Biochemist: The target is a GNAT family acetyltransferase from Pseudomonadota, possibly one domain of it: MLQRTPLATEAMYLMMRRVFADMGYRRYEWKCDALNAPSRAAATRLGFQFEGIFRQALVYKGRNRDTAWFSIIDAEWPALQTAFEKWLAPENFDKDGQQIRRLADFR

The starting binder is a nanobody, numbered sequentially along its chain: EVQLVESGGGLVQPGGSLRLSCAASGFTFSDYSMSWVRQAPGKGLEWIGTILVGGATLYNPSLKSLVTISRDNSKNTLYLQMNSLRAEDTATYYCAATDAFTITADPLDLDYWGQGTTVTVSS

This is the structural model for those sequences.
């Protein structure tokens, strides 16, 4: 679902900034199907920490579906904000639009 | 009580355009991310796109050229503009809401859902 593009990453950054800086929330949550490896990898890339699996959290088409939960908390946001801003800076992209350093490398 | 009510569905010819609306009540509309999801007959849920609290939009890449999502916070209304409609776009279209502090990668995790409006693309 969520691409690793600068545009998609910036959209997520701006939403996180609104949640923590503008709205003053103490946590921001990510949830997905526990079997959704791409979504779980995206959460980890964006700095969310894994909290656990809610077993049999949903039923879909007659089968149980577990939910994976991740979060960022307010204490973590300042460092994450810095990492996003450095990753998104123009100097982190080459002439083909490819990142020079990964988002995780700034944390 | 949270309510989401879709409207604007109906029969449209291939190549046509249609604009769907979703009227929201029972929550502070401007504090919610809003999504459109569709379900073709006999198929699973397909995420169309999400307009975030700040106004940025994320789209399903396979539908990006065909749809535009917008919101009017003063009218508590979410919109879906669809163009160049094809028979495979026949589906029930749902609006859904998620609060500002939760991201989900799966339509099944969206918190509030409307009842849907049916779009049929046929000559």
């Amino acid at each position: 679902m969520l691409q690793r593009t600068p545009l998609a990453t910036e959209a997520m950054y701006l939403m996180m900034r609104r949640v923590f800086a503008d709205m003053g929330y103490r946590r921001y949550e990510w949830k997905c199907d526990a079997l959704n490896a791409p979504s779980r990898a995206a959460a980890t890339r964006l700095g969310f920490q894994f909290e656990g699996i809610f077993r049999q959290a949903l039923v879909y088409k007659g089968r149980n579906r577990d939910t994976a939960w991740f979060s960022i908390i307010d204490a973590e946001w300042p460092a994450l904000q810095t990492a996003f801003e450095k990753w998104l800076a123009p100097e982190n992209f080459d002439k083909d639009g490819q990142q020079i350093r990964r988002l995780a490398d700034f944390r | 009580e949270v309510q989401l009510v879709e409207s604007g569905g109906g029969l449209v010819q291939p190549g046509g355009s249609l604009r769907l609306s979703c009227a929201a009540s029972g929550f502070t509309f401007s504090d919610y991310s809003m999504s459109w999801v569709r379900q073709a007959p006999g198929k699973g849920l397909e995420w169309i796109g999400t307009i975030l609290v700040g106004g940025a939009t994320l789209y399903n890449p396979s539908l990006k050229s065909l749809v535009t999502i917008s919101r009017d916070n003063s009218k508590n209304t979410l919109y879906l503009q669809m163009n160049s409609l094809r028979a495979e776009d026949t589906a029930t279209y749902y609006c859904a809401a998620t609060d500002a502090f939760t991201i989900t990668a799966d339509p099944l995790d969206l918190d509030y859902w409307g009842q849907g409006t049916t779009v049929t693309v046929s000559s």

Where do they meet?

Structural biologist: The binder's CDR3 loop pairs with a target strand at E29 and K31, while CDR2 rests on a helix around target M15. The structures, like every verdict on binding, are computed rather than measured.

Biochemist: Binder D31, in CDR1, only grazes target M23. Would D31E strengthen binding?

Structural biologist: No, predicted binding stays about the same. The longer side chain finds no steady contact, and the start remains the running best.

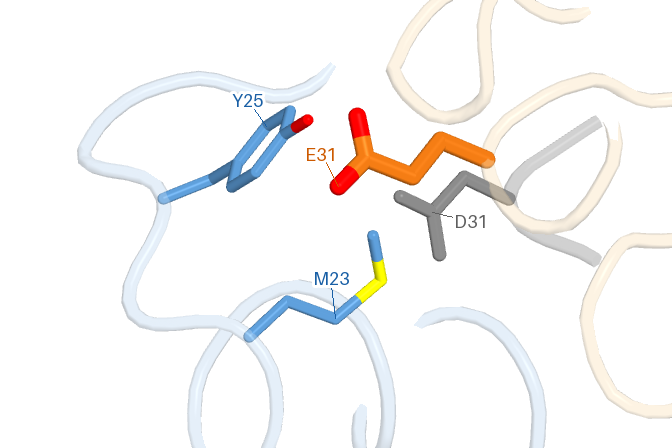
D31E near target M23 and Y25, with the old side chain gray, the new one orange and target residues blue. Here and below, any dashes link polar atoms that lie close in one sampled model; the description keeps to bonds found in a majority of the models.

Biochemist: Binder I103, in CDR3, nestles against target M12, Y28, W30 and F48, with backbone hydrogen bonds to E29 and K31. Is I103P better or worse?

Structural biologist: Worse, by prediction, with no reliable pose. Proline lacks a backbone NH, so it probably disrupts the strand pairing.

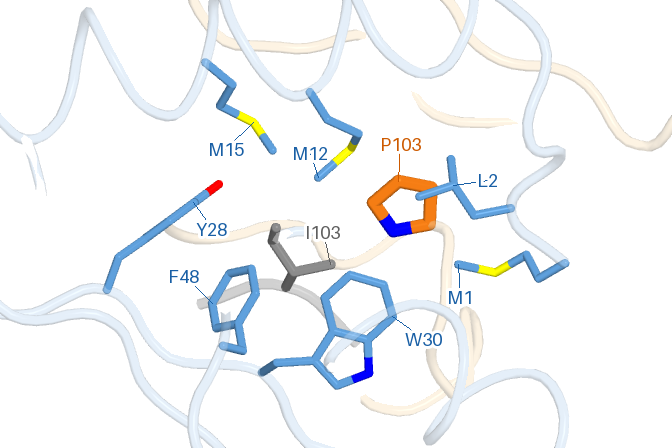
I103P, laid onto the earlier pose, among target M12, Y28, W30 and F48.

Biochemist: Further along CDR3, L108 leans on target Y60. What does L108Q do to binding?

Structural biologist: Modelled binding is essentially unaltered, so leucine stays. Glutamine touches target L58, Y60 and R65, suggesting this spot tolerates polarity.

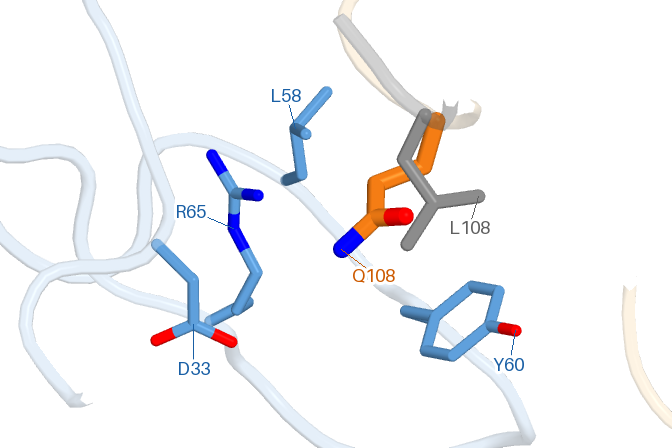
L108Q beside target L58, Y60 and R65.

Biochemist: Would L108E, replacing that same leucine against target Y60, bind more weakly or more strongly?

Structural biologist: More strongly, the prediction says, making it the running best. Glutamate keeps the Y60 contact and forms a salt bridge with target R65. Since neutral glutamine gives no gain, the charge probably helps, despite target D33 nearby.

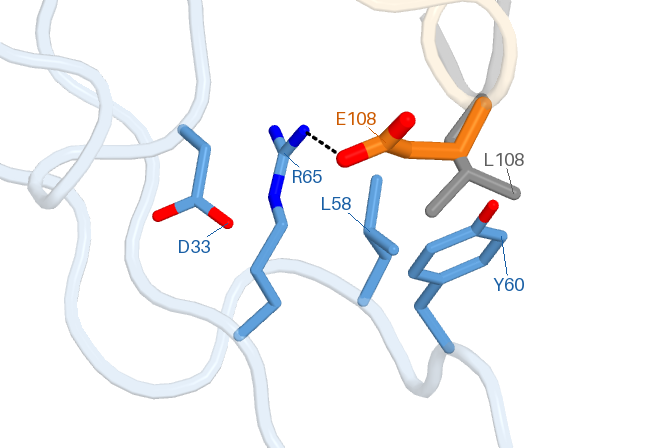
L108E beside target D33, Y60 and R65.

Biochemist: Binder T102 hydrogen-bonds to target E29, and binder T104 to the backbone of target K31. Does T102H with T104D enhance affinity?

Structural biologist: No, predicted affinity is diminished, and the pose is uncertain. Losing the threonine hydroxyls may cost those bonds, though neither mutation can be blamed alone.

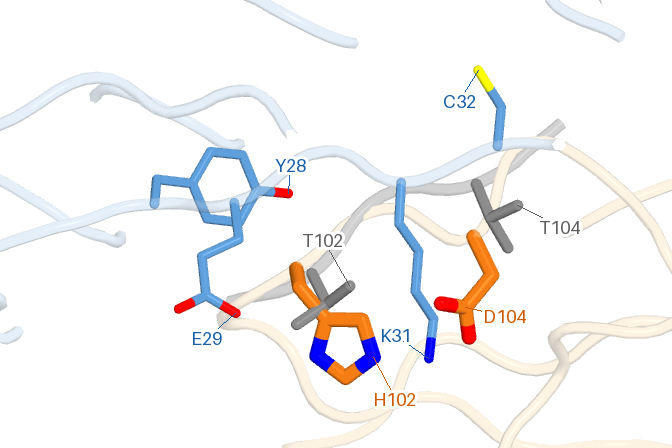
T102H and T104D along target E29, K31 and C32.

Biochemist: Binder I103 occupies the hydrophobic patch around target W30, and binder E108 pairs with target R65. With I103R and E108F, is the binder less sticky?

Structural biologist: Yes, it is predicted to be far less sticky, with no dependable pose. Burying a charge and removing a salt bridge could both contribute.

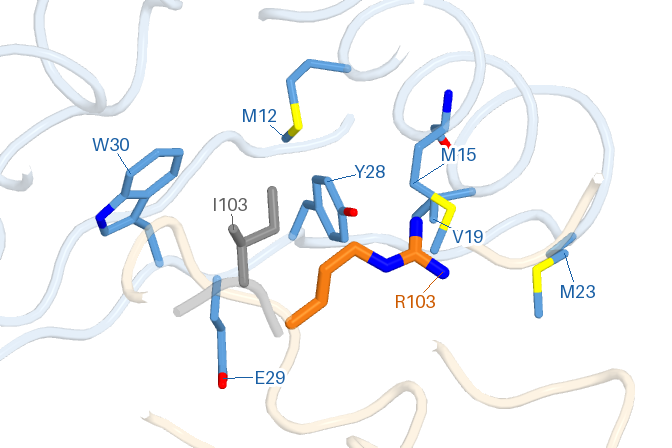
I103R, laid onto the earlier pose, near target M12, Y28 and W30.

Biochemist: The binder's L58, in CDR2, contacts target L2, A8 and A11. Would L58Y strengthen binding?

Structural biologist: No, computed binding stays about level, so leucine remains. Tyrosine keeps only A11 of those three, suggesting the others are dispensable here.

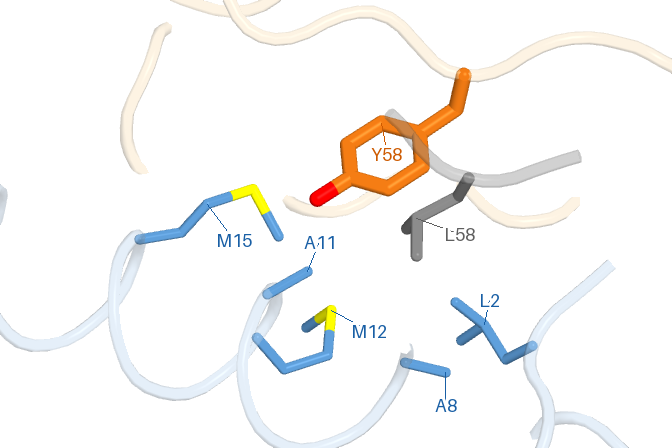
Binder L58Y near target L2, A8 and A11.

Biochemist: Now L58V changes that same leucine, while D111F replaces a CDR3 aspartate salt-bridged to target K31. Better or worse?

Structural biologist: Far worse in the prediction, with no trustworthy pose. Phenylalanine cannot form the bridge and valine has less reach, but their effects cannot be separated.

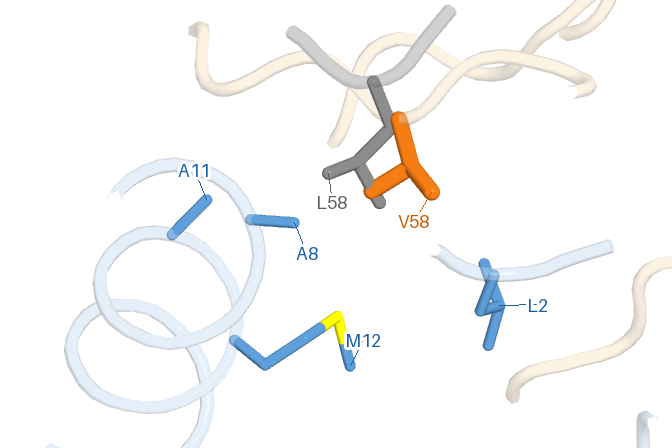
Binder L58V near target L2, A8, A11 and M12.

Biochemist: Binder D106 touches target C32 and hydrogen-bonds to N36 and the D33 backbone. What follows from D106G?

Structural biologist: Reduced predicted binding, and no settled pose. Glycine has no side chain for those bonds and may also loosen CDR3.

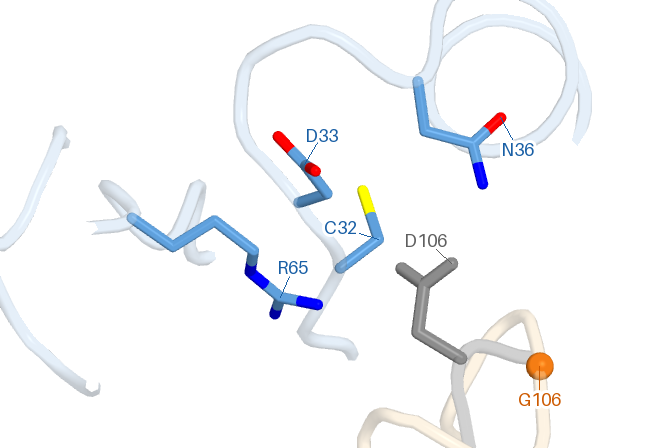
D106G beside target C32, D33 and N36.

Biochemist: I103T alters the binder's contact with the target's W30 patch, and D109E lengthens a residue touching target K31 and salt-bridged to R65. Together, weaker or stronger?

Structural biologist: Weaker is the expectation, with the pose unresolved. Threonine offers less hydrophobic surface, and glutamate may misplace the charge. Either could be responsible.

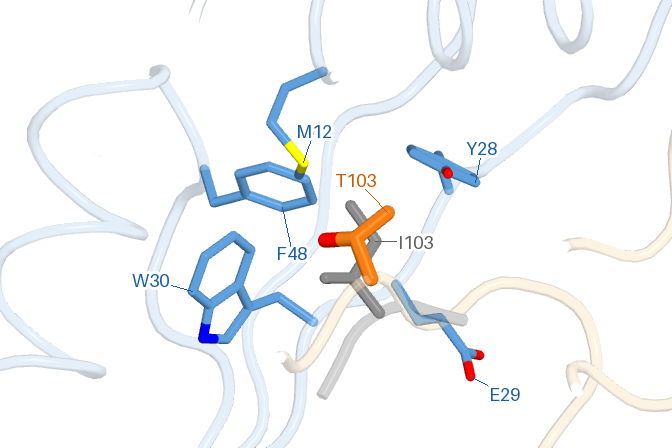
I103T among target M12, Y28, W30 and F48.

Biochemist: Binder A100, in CDR3, lightly brushes target M15, V19, M23 and Y28. Does A100W enhance affinity?

Structural biologist: No, computed affinity falls. No convincing pose emerges, and the space is probably too tight for tryptophan.

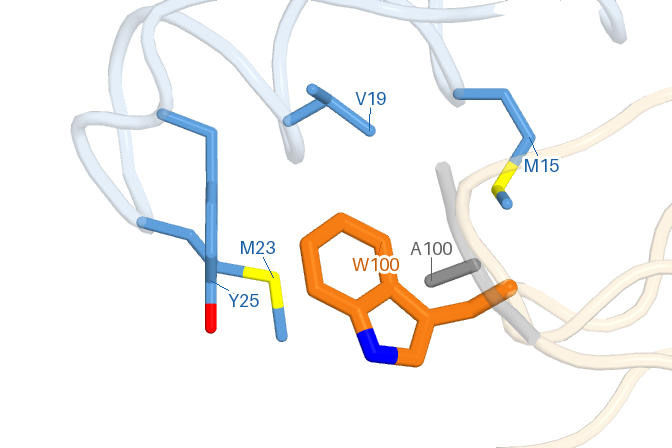
A100W near target M15, V19 and M23.

Biochemist: Binder T104 and D106 hydrogen-bond to the target at K31, D33 and N36. Do T104Y and D106Q together make it less sticky?

Structural biologist: Yes, much less, as modelled. The pose is uncertain, but larger side chains plausibly upset that close polar network. Neither mutation is isolated here.

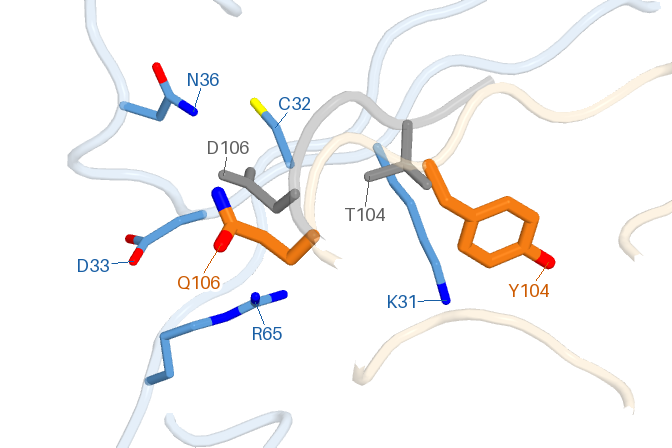
T104Y and D106Q near target K31, D33 and N36.

Biochemist: Binder L52, in CDR2, rests on target M15. Would L52F strengthen binding?

Structural biologist: Yes, predicted binding strengthens, and L52F joins L108E in the running best. The ring still contacts M15, and binder D109 gains a backbone hydrogen bond to target K31. Aromatic rings often sit well against methionine, though the contacts don't settle the cause.

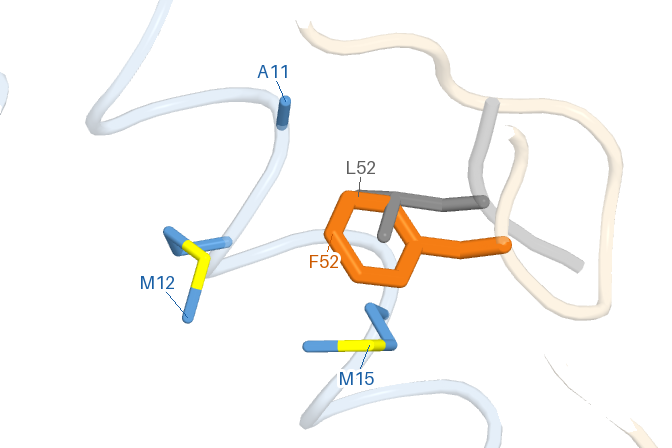
L52F against target A11, M12 and M15.

Biochemist: Binder S33, in CDR1, has no lasting target contact. Is S33W better or worse?

Structural biologist: Far worse, by prediction. Tryptophan reaches target M15, but binder D111 loses its salt bridge to target K31, and binder D109 its hydrogen bond there. The bulk probably shifts CDR3.

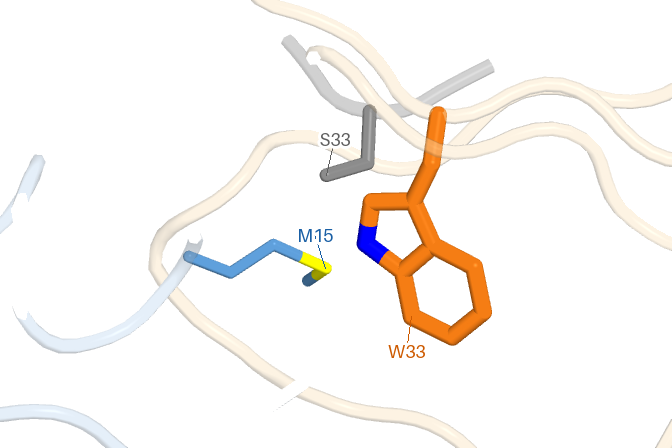
S33W beside target M15.

Biochemist: Binder F101 touches target Y25, Y28 and E29, while binder A105 only skims target M1, K31, C32, N36 and S39. What is the consequence of F101N with A105F?

Structural biologist: Greatly enhanced predicted binding, so both enter the running best. Binder N101 keeps target Y25 and the backbone bond to E29, while binder F105 lies against target L2, M12 and W30. That added hydrophobic contact is a plausible cause, but the credit belongs to the pair.

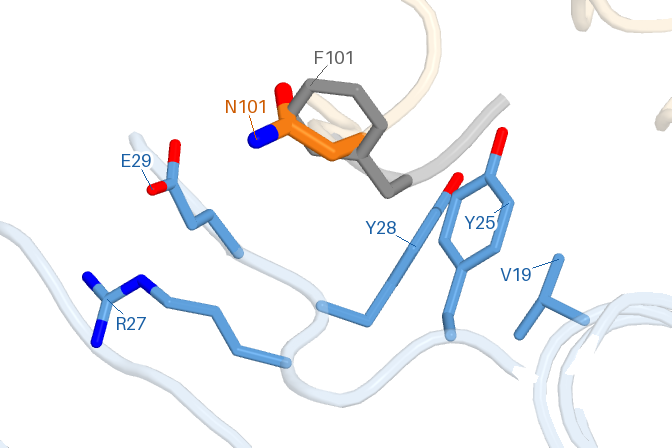
F101N beside target Y25, Y28 and E29.

Biochemist: Binder F52 now contacts target A11, M12 and M15. Would F52H bind more weakly or more strongly?

Structural biologist: Probably neither; the predictions are roughly equal, and phenylalanine stays. Histidine touches target M15 and R18, consistent with either aromatic ring suiting this helix.

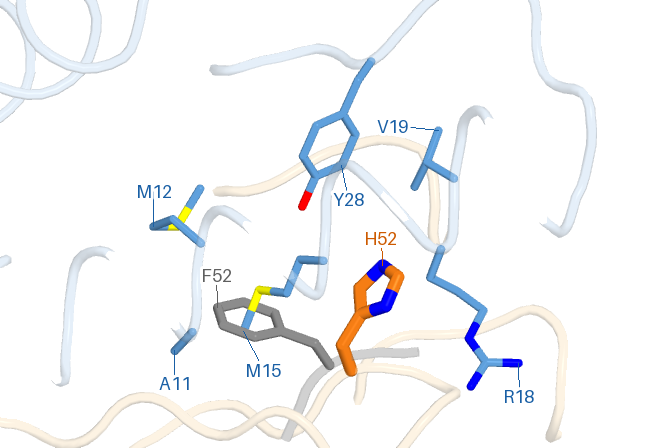
F52H near target A11, M12, M15 and R18.

Biochemist: Binder T102 lies against target E29 and K31, hydrogen-bonding to the glutamate. Does T102K enhance affinity?

Structural biologist: No, predicted affinity is diminished. Lysine still touches target E29 but loses the hydrogen bond and the K31 contact. Repulsion from that target lysine may offset any attraction to E29.

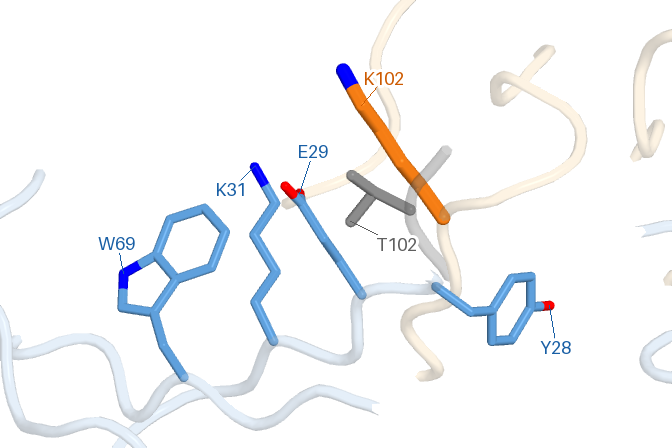
T102K beside target E29, K31 and W69.

Biochemist: Which design is best overall?

Structural biologist: The one carrying L52F, F101N, A105F and L108E, confidently posed and predicted to bind far better than the start: EVQLVESGGGLVQPGGSLRLSCAASGFTFSDYSMSWVRQAPGKGLEWIGTIFVGGATLYNPSLKSLVTISRDNSKNTLYLQMNSLRAEDTATYYCAATDANTITFDPEDLDYWGQGTTVTVSS

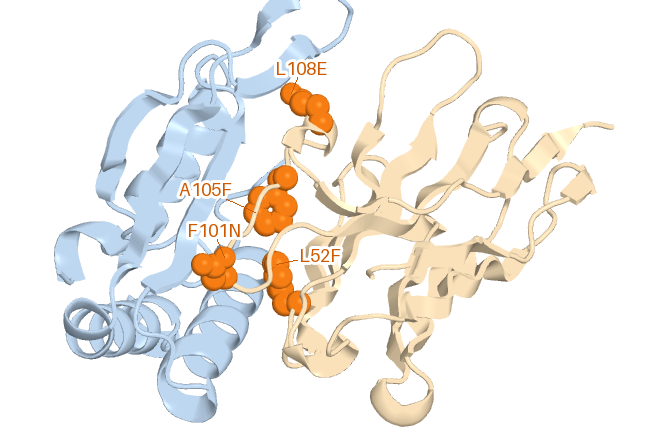
The final complex, with the target pale blue, the binder pale orange and side chains differing from the start as orange spheres.

Biochemist: So what does this target want from a binder?

Structural biologist: The predictions favor a CDR3 that pairs its backbone with target E29 and K31, with hydrophobic I103 flanked by small hydrogen-bonding threonines at 102 and 104, and with N101 and F105 together. They also favor acidic binder residues: D106 for hydrogen bonds around target N36, E108 and D109 for target R65, and D111 for target K31. In CDR2, an aromatic ring at 52 suits target M15.

They disfavor tryptophan at binder positions 33 and 100, proline at 103, lysine at 102 and glycine at 106. Polar residues at 103, replacements at 104 and losing the charge at 111 also look risky, though that evidence comes only from paired mutations.